The starting design is a nanobody that, when modelled with its target, a MoaD/ThiS family protein from Burkholderia, settles into no well-defined position. Every structure and effect on binding described here is a prediction, presumably a reasonable guess, and none has been measured.

Target sequence: MAHLFFAASIQRHIETPEREIDARSVGEAFDTVFGEHPRLRGYILDDQGALRKHLSVFIDGQPIRDRQHLSDELGDASRVYVVQALTGG

Starting nanobody: QVKLQESGGGLVQPGGSLRLSCASSVPLPSFQLLGWYRQAPGKQRELVAGIDDEGQTYYADSVKGRFTISRDDAKNTVFLQMNSLTTEDTAVYYCNAVDSSSDSSASYWGQGTQVTVSS

Computed backbone of the complex, before any changes:
Amino acid sequence: MAHLFFAASIQRHIETPEREIDARSVGEAFDTVFGEHPRLRGYILDDQGALRKHLSVFIDGQPIRDRQHLSDELGDASRVYVVQALTGG
Amino acid sequence: QVKLQESGGGLVQPGGSLRLSCASSVPLPSFQLLGWYRQAPGKQRELVAGIDDEGQTYYADSVKGRFTISRDDAKNTVFLQMNSLTTEDTAVYYCNAVDSSSDSSASYWGQGTQVTVSS
């Protein structure tokens, strides 16, 4: 099962779980969490279902490749980290 | 140019301890996530421990209670204290840093340091 983590900076703004999730992709993992935490969807995804620009997602230290559809695959021991990007704009 | 350099690996007997260091060429607060991964021969690279920019720590279940990640921002160094080592901990250990403070995310890796636990 994959494990989903949210950085502390995100947890301060909205309730997030830390949990093991049976999912084959980043998008499936997020859908599971959004079912439990409906308000989290709008914080994480835009209206098109893409990852919001202020966020980054990493799988085992590697940035995801597909921010639009979140199709990156997860393995049985994958660790997915959601972090807040800081842009100097 | 971001550079990460691990040190502190070596040969140790079961039950022993080692402390790994990862020196960064840039200040650690530049990174949103720092971590240690390991890869044993014939296995996939796996997370060992992580620490975020607010000090929240994460550990693989196999190392909880035995390993401690820490950071020293004044020295630009991340540490992994490894206690109660077993032969299952034998691997190359890699430092990783995640920078998402720019317009694009970046991930940096060190060259790795060998840890061998053998009687």

Numbering is sequential along each chain and follows no antibody scheme. Mutations are always in the binder, and each variant is built on and compared with the running best.

The first variant has histidine in place of Asn96, a CDR3 residue with no assignable contacts. The predicted effect is negative. The binder still lacks a settled position, so the structure offers no explanation.

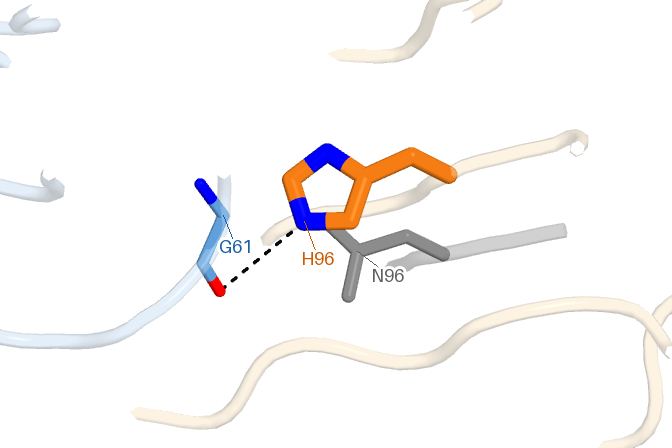
Histidine in place of Asn96 near target Gly61, with the old side chain gray, the new one orange and target residues blue. The close-ups each come from a single predicted structure, whose polar contacts are dashed; only those that persist from model to model count as bonds in the text.

Next come phenylalanine in place of Tyr58 in CDR2 and, in CDR3, glycine in place of Ser102 and aspartate in place of Ser107, none with known partners. The set is predicted to be deleterious. Docking remains uncertain, and the starting design stays the running best.

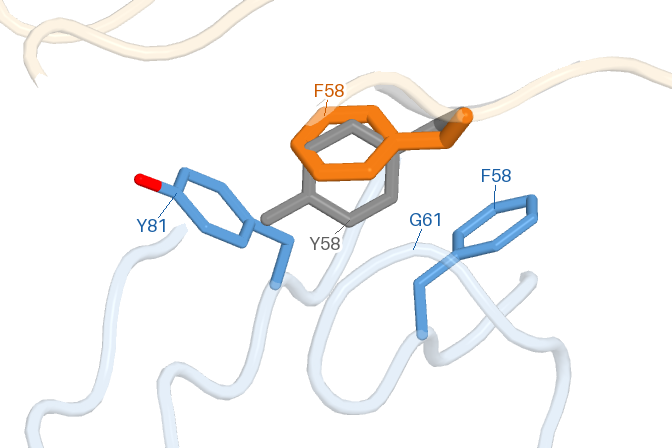
Phenylalanine in place of binder Tyr58, overlaid with target Phe58, Gly61 and Tyr81.

Another variant spans all three loops, with valine in place of Gln32, glutamate in place of Asp52, alanine in place of Ser100 and tyrosine in place of Ala106. The old residues have no defined contacts. The predicted effect is positive, and all four are carried forward.

A clear interface appears. In CDR1, Val32 lies against target Val83 and Leu86. In CDR2, Glu52 meets target Ala7 and Ala8 and hydrogen-bonds to Tyr81 and the Ala8 backbone. In CDR3, Ala100 rests on target Phe58 and Ala85 and forms a backbone-to-backbone hydrogen bond with Leu86, while Tyr106 only grazes Phe58. Nonpolar side chains plausibly suit this hydrophobic surface, and glutamate reaches farther than aspartate, but no one mutation can take the credit.

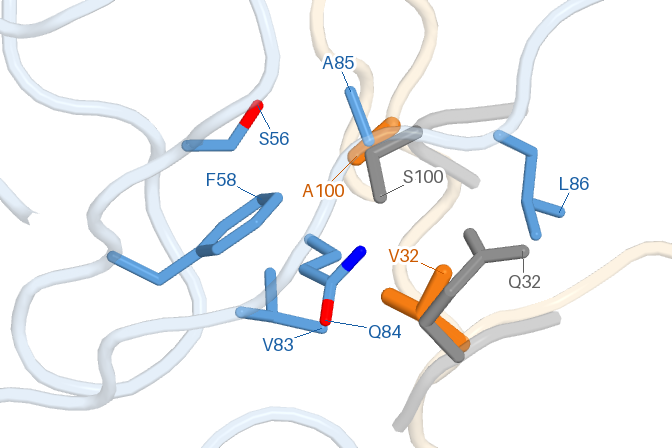
Alanine in place of Ser100 and valine in place of Gln32, with target Phe58, Val83, Ala85 and Leu86.

Arginine goes in place of Leu33, which leans on target Tyr81, and in place of Ser105, which hydrogen-bonds to target Ser56 and contacts Phe58 and Pro63. Tryptophan in place of Tyr59 and proline in place of Ser101 alter residues that brush target Arg79 and the Ser56, Ala85 and Leu86 patch, respectively. The predicted effect is strongly negative, and the binder loses its defined position. Two long, charged side chains may fit poorly against these aromatic rings.

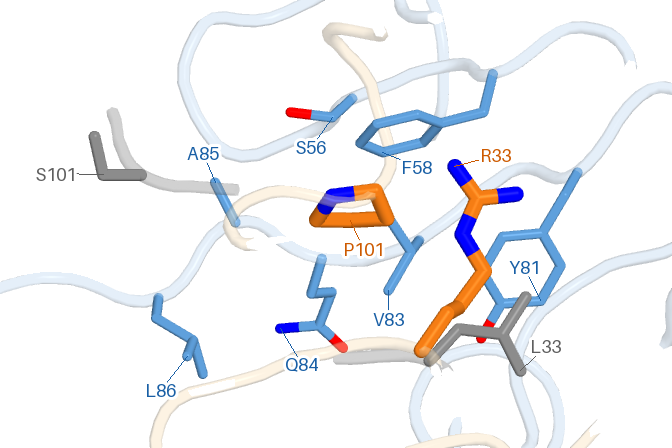
Proline in place of Ser101 and arginine in place of Leu33, overlaid with target Tyr81, Ala85 and Leu86.

The next variant revisits three contact residues: phenylalanine in place of Val32 (against target Val83 and Leu86), alanine in place of Glu52 (bonded to Ala8 and Tyr81) and tyrosine in place of Ala100 (on Phe58 and Ala85). It adds glutamine in place of Ser102, which skims target Lys53, Ala85 and Leu86. This is predicted to be highly deleterious. No reliable complex remains, perhaps because two rings crowd the interface while the glutamate's hydrogen bonds disappear.

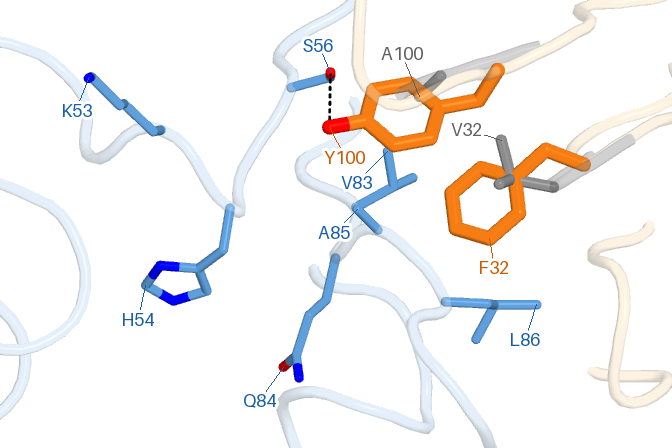
Tyrosine in place of Ala100 and phenylalanine in place of Val32, with target Ser56, Val83, Ala85 and Leu86.

Aspartate in place of Ser30, glycine in place of Asn96, arginine in place of Ser101 and asparagine in place of Ser102 all change residues with faint contacts, Asn96 at target Gly61 and the serines around Leu86. The predicted effect is large and negative, with docking again unresolved. Such light contacts do not explain the loss, though new charges near a leucine or altered loop shapes could contribute.

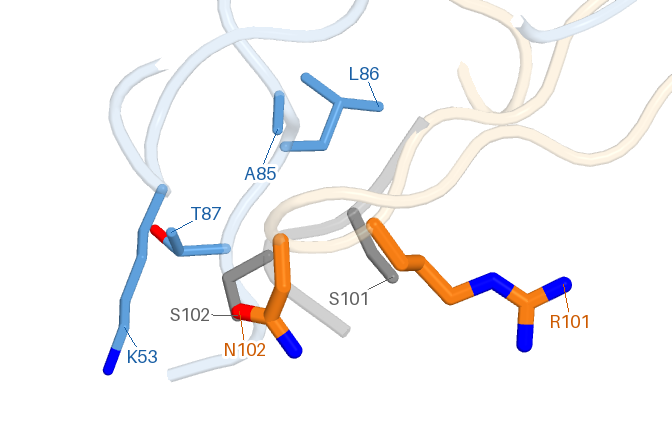
Asparagine in place of Ser102 and arginine in place of Ser101, overlaid with target Lys53, Ala85 and Leu86.

Within CDR3, asparagine goes in place of Asp99, which grazes target Phe58, proline in place of Ala100, bonded to the Leu86 backbone, and asparagine in place of Ser105, bonded to Ser56. The combination is predicted to be severely deleterious, and the binder has no settled placement. Proline lacks an amide hydrogen and restricts the backbone, so it may disrupt the pairing with target Leu86.

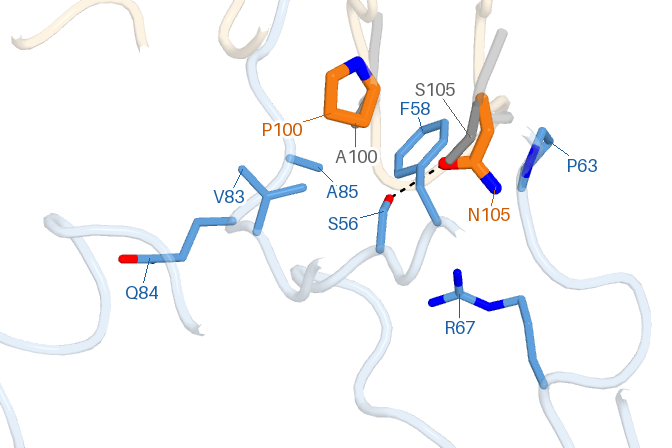
Proline in place of Ala100 and asparagine in place of Ser105, with target Ser56, Phe58, Pro63 and Ala85.

Glycine in place of Ala100 removes just the methyl group that sits on target Phe58 and Ala85. The predicted effect is sharply negative, and the defined complex is lost. Here the cause is isolated: position 100 apparently needs a side chain, whether for nonpolar contact or to limit the loop's flexibility.

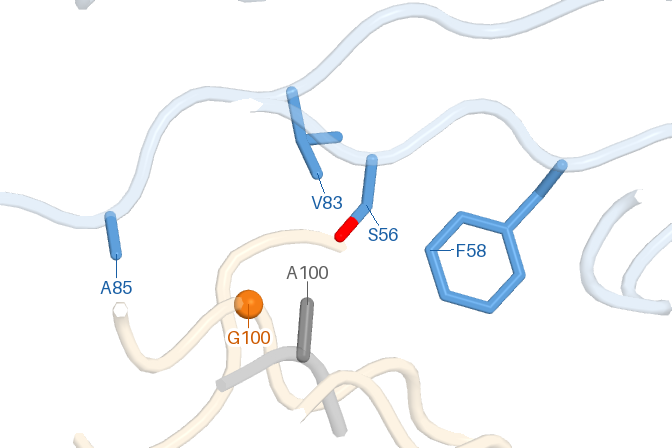
Glycine in place of Ala100, with target Ser56, Phe58, Val83 and Ala85.

The following variant has isoleucine in place of Val32, beside target Val83 and Leu86, and phenylalanine in place of Tyr58, which contacts target Phe5 and Tyr81 and hydrogen-bonds to the Phe6 backbone. It also has phenylalanine in place of Ala100 and histidine in place of Ser101, both near target Ala85. It is predicted to be deleterious.

Ile32 keeps the same partners, but binder Phe58 retains only target Phe5. Phe100 contacts target His54, Leu55, Ser56 and Ala85 without the Leu86 bond, and His101 makes no lasting contact. A ring can therefore fit at position 100, but the two lost hydrogen bonds probably cost more than it adds.

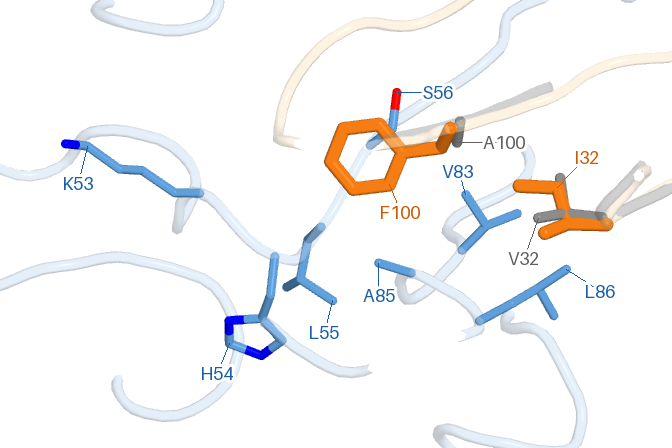
Phenylalanine in place of Ala100 and isoleucine in place of Val32, with target His54, Ser56, Val83 and Ala85.

Methionine in place of Leu33 and valine in place of Tyr58 change two neighbors of target Tyr81. With them come valine in place of Tyr106, marginal at target Phe58, and threonine in place of Ser107, which contacts target Gln62 and bonds to the Gly61 backbone. The predicted effect is negative.

Met33 and Val106 keep their partners, Thr107 keeps its bond while trading target Gln62 for Phe58, and binder Tyr37 gains contact with Gly61. Val58 reaches only target Phe5, so losing the tyrosine's hydrogen bond and Tyr81 contact is the likeliest cost.

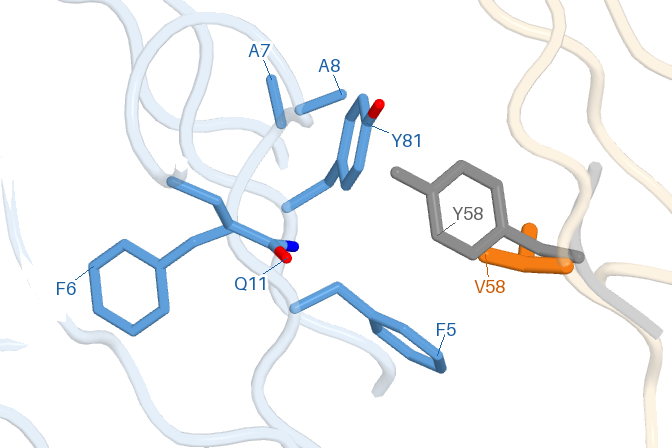
Valine in place of binder Tyr58, with target Phe5, Phe6 and Tyr81.

A CDR3 variant combines glutamine in place of Asn96, tyrosine in place of Val98, phenylalanine in place of Ala100 and aspartate in place of Ser107. Of the old residues, Val98 and Ala100 share target Phe58, and all but Ala100 touch Gly61. The result is predicted to be very deleterious, with no dependable placement. Two added rings may overfill the space around target Phe58.

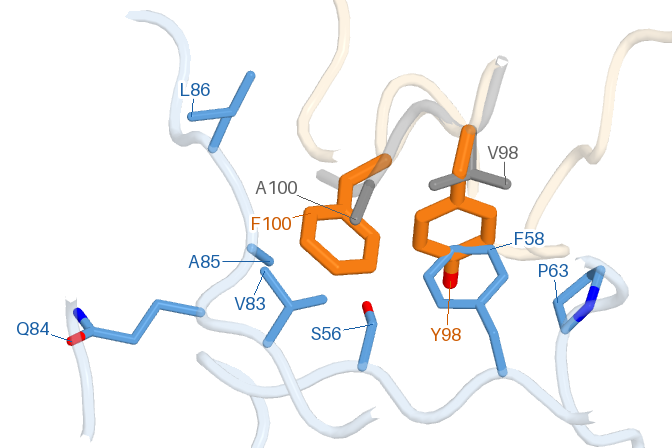
Phenylalanine in place of Ala100 and tyrosine in place of Val98, overlaid with target Phe58, Pro63 and Ala85.

Three residues surrounding target Tyr81 change together, with valine in place of Leu33, phenylalanine in place of Glu52 and histidine in place of Tyr58. The last two also bond to the target backbone at Ala8 and Phe6. The variant is predicted to be neutral and is not carried forward.

Val33 still meets target Tyr81, Phe52 lies against Phe5, Ala7 and Tyr81, and His58 contacts Phe5 and hydrogen-bonds to Tyr81. Binder Glu54 also gains contact with target Ala8. Aromatic packing and a new hydrogen bond seem to offset the bonds lost.

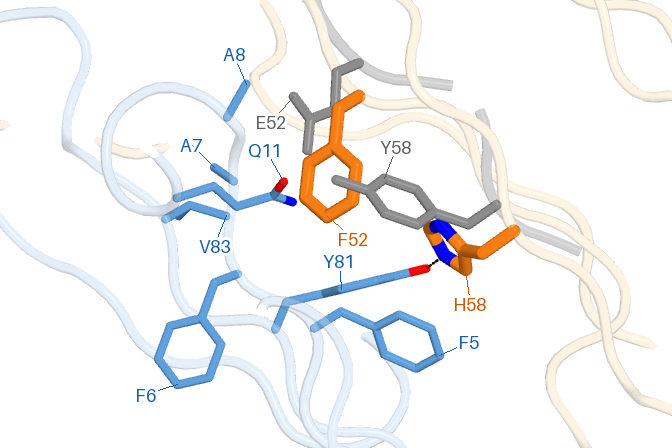
Phenylalanine in place of Glu52 and histidine in place of Tyr58, with target Phe5, Ala7 and Tyr81.

Lysine in place of Ser30 and isoleucine in place of Val32, both by target Leu86, accompany arginine in place of Glu54, which forms a salt bridge with target Arg12. The predicted effect is strongly negative, and the interface is no longer defined. Since Ile32 docked in an earlier variant, suspicion falls mainly on the charge reversal, which would set arginine against arginine.

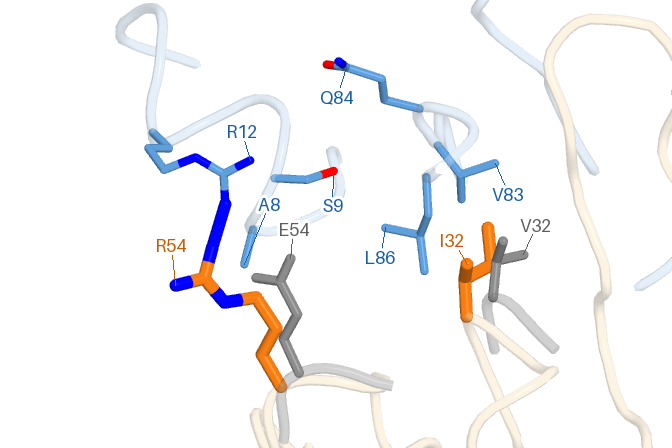
Isoleucine in place of Val32 and arginine in place of Glu54, with target Arg12, Val83 and Leu86.

Tryptophan in place of Ser102 enlarges a residue that skims target Lys53, Ala85 and Leu86. This mutation is predicted to be deleterious. The contacts stay just as faint, which does not explain the decline, though the large ring may be left exposed to solvent.

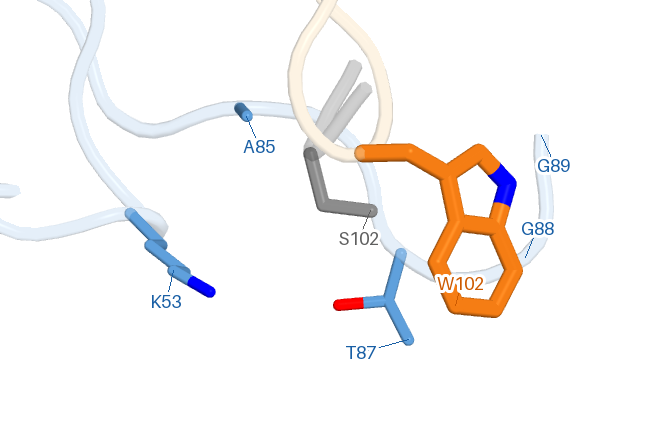
Tryptophan in place of Ser102, with target Lys53, Ala85 and Thr87.

Leucine in place of Val98 lengthens a side chain resting on target Phe58 and Gly61. The predicted effect is large and positive, making this the running best. Leu98 keeps both partners and, in this model, also reaches target Tyr81. The extra carbon probably fills the hydrophobic space between the two target rings more completely.

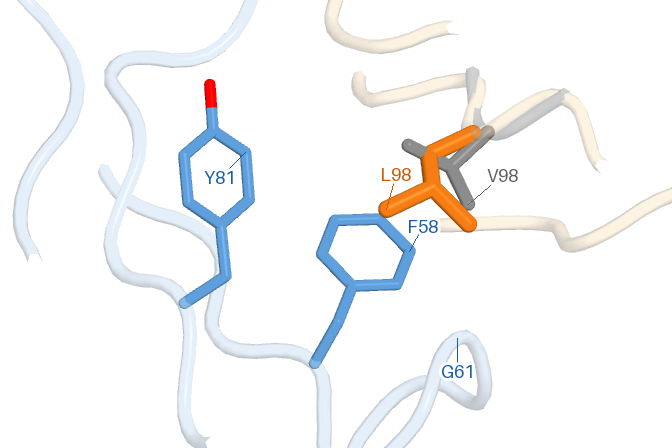
Leucine in place of Val98, with target Phe58, Gly61 and Tyr81.

Glutamine in place of Asp99, threonine in place of Ser101 and glycine in place of Ser104 come next. Asp99 brushes target Phe58, Ser101 brushes Ser56, Ala85 and Leu86, and Ser104 has no consistent partner. The trio is predicted to be beneficial and joins the running best. No new contact accounts for the gain, and Thr101 even loses target Ser56. Removing a charge or easing the CDR3 turn might help.

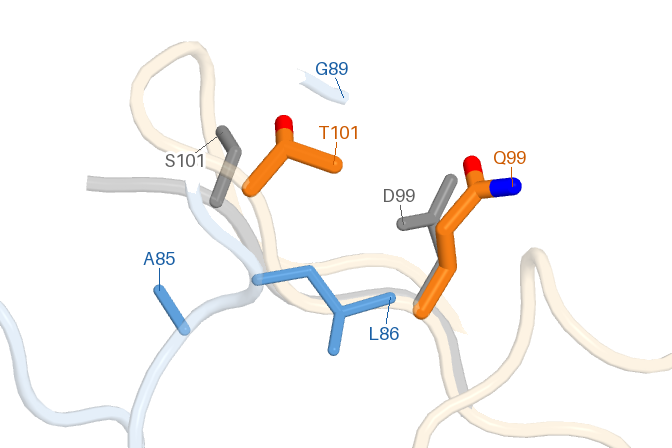
Threonine in place of Ser101 and glutamine in place of Asp99, with target Ala85 and Leu86.

A further variant has alanine in place of Leu33 (on target Tyr81), lysine in place of Glu54 (paired with Arg12) and glycine in place of Leu98 (on Phe58 and Gly61). Its predicted effect is heavily negative, leaving no settled complex. Stripping away two leucines and reversing the salt bridge's charge could each contribute.

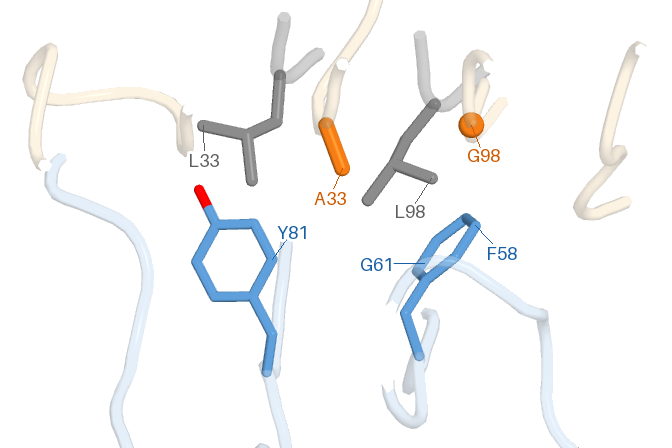
Glycine in place of Leu98 and alanine in place of Leu33, with target Phe58, Gly61 and Tyr81.

Asparagine goes in place of Val32 and isoleucine in place of Thr101, both by target Leu86. Valine goes in place of Glu52, bonded to target Ala8 and Tyr81, and in place of Ser105, bonded to Ser56. Together they are predicted to be highly deleterious.

Asn32 gains a bond to the target Gln84 backbone, and Ile101 sits more firmly on Leu86. However, Val52 has no lasting contact, Val105 touches Ser56, Phe58 and Pro63 without a hydrogen bond, and binder Gln56 leaves target Ala8. The lost polar anchors probably outweigh the gains.

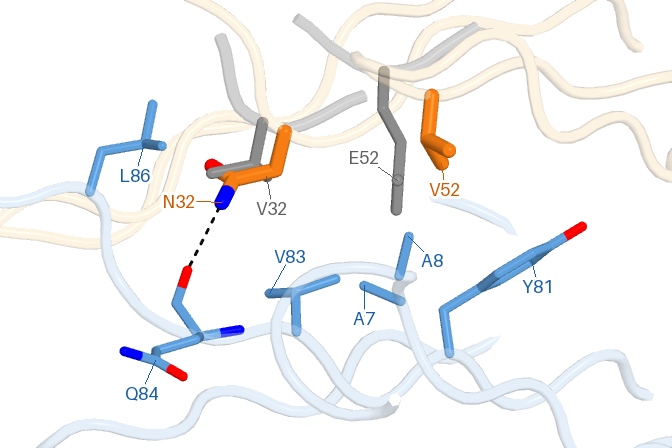
Asparagine in place of Val32 and valine in place of Glu52, with target Ala8, Tyr81, Val83 and Gln84.

Tyrosine in place of Pro29 and leucine in place of Tyr106 change residues that graze target Leu86 and Phe58, respectively. They come with glutamine in place of Leu98, on target Phe58 and Gly61, and threonine in place of Ser107, which contacts Gln62 and bonds to Gly61. The predicted effect is strongly negative. All these contacts persist and Thr107 adds target Pro63, so they do not explain the drop. A polar amide in leucine's hydrophobic site is a plausible cause.

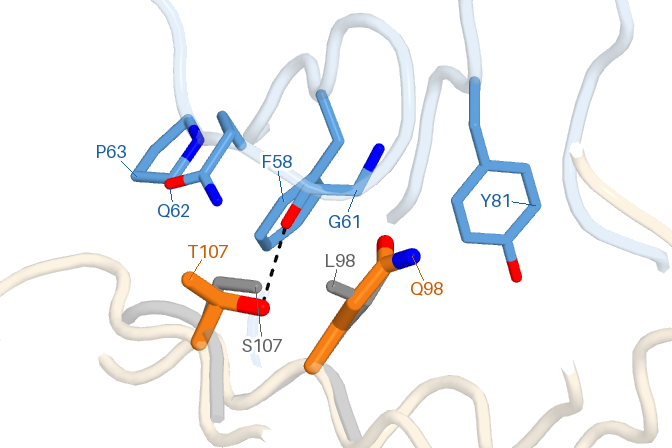
Threonine in place of Ser107 and glutamine in place of Leu98, with target Phe58, Gly61, Gln62 and Pro63.

The best design overall carries Val32, Glu52, Leu98, Gln99, Ala100, Thr101, Gly104 and Tyr106. It has a confidently modelled interface and is predicted to bind far better than the start.

Final nanobody: QVKLQESGGGLVQPGGSLRLSCASSVPLPSFVLLGWYRQAPGKQRELVAGIEDEGQTYYADSVKGRFTISRDDAKNTVFLQMNSLTTEDTAVYYCNALQATSDGSYSYWGQGTQVTVSS

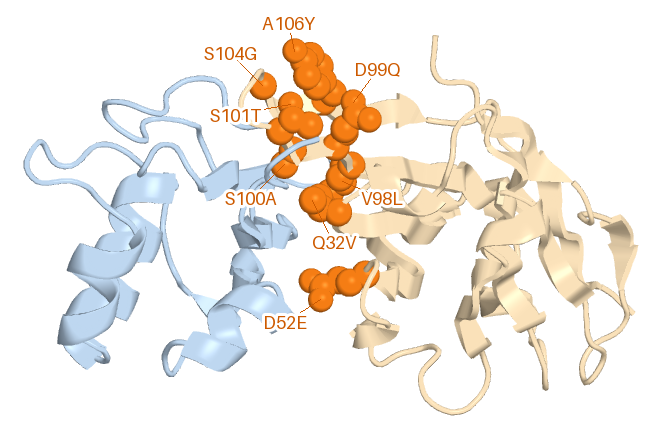
The final complex, with the target pale blue, the binder pale orange and side chains that differ from the start as orange spheres.

The predictions favor a binder that covers the target's exposed strand residues with modest nonpolar side chains. Leucine at 98 and alanine at 100, both on target Phe58, have the clearest support, from single mutations. Val32 covers target Val83 and Leu86, and Leu33 covers Tyr81. The binder's framework helps too, with Tyr37 at target Asp60 and Gly61, Trp109 at Gly61 and Leu47 at Arg79.

Around this core, the models favor polar anchors: Glu54 facing target Arg12, Ser105 bonded to Ser56, and Ser107 bonded to the Gly61 backbone. Binder Glu52 and Tyr58 bond to the target backbone at Ala8 and Phe6, although phenylalanine and histidine there, together with Val33, do about as well.

The predictions disfavor glycine at 100 and tryptophan at 102. On the weaker evidence of combined mutations, they also argue against positive charge at 33 or 54, proline or large rings at 100, glycine, glutamine or tyrosine at 98, small aliphatic residues at 52, and side chains at 58 or 105 that cannot hydrogen-bond.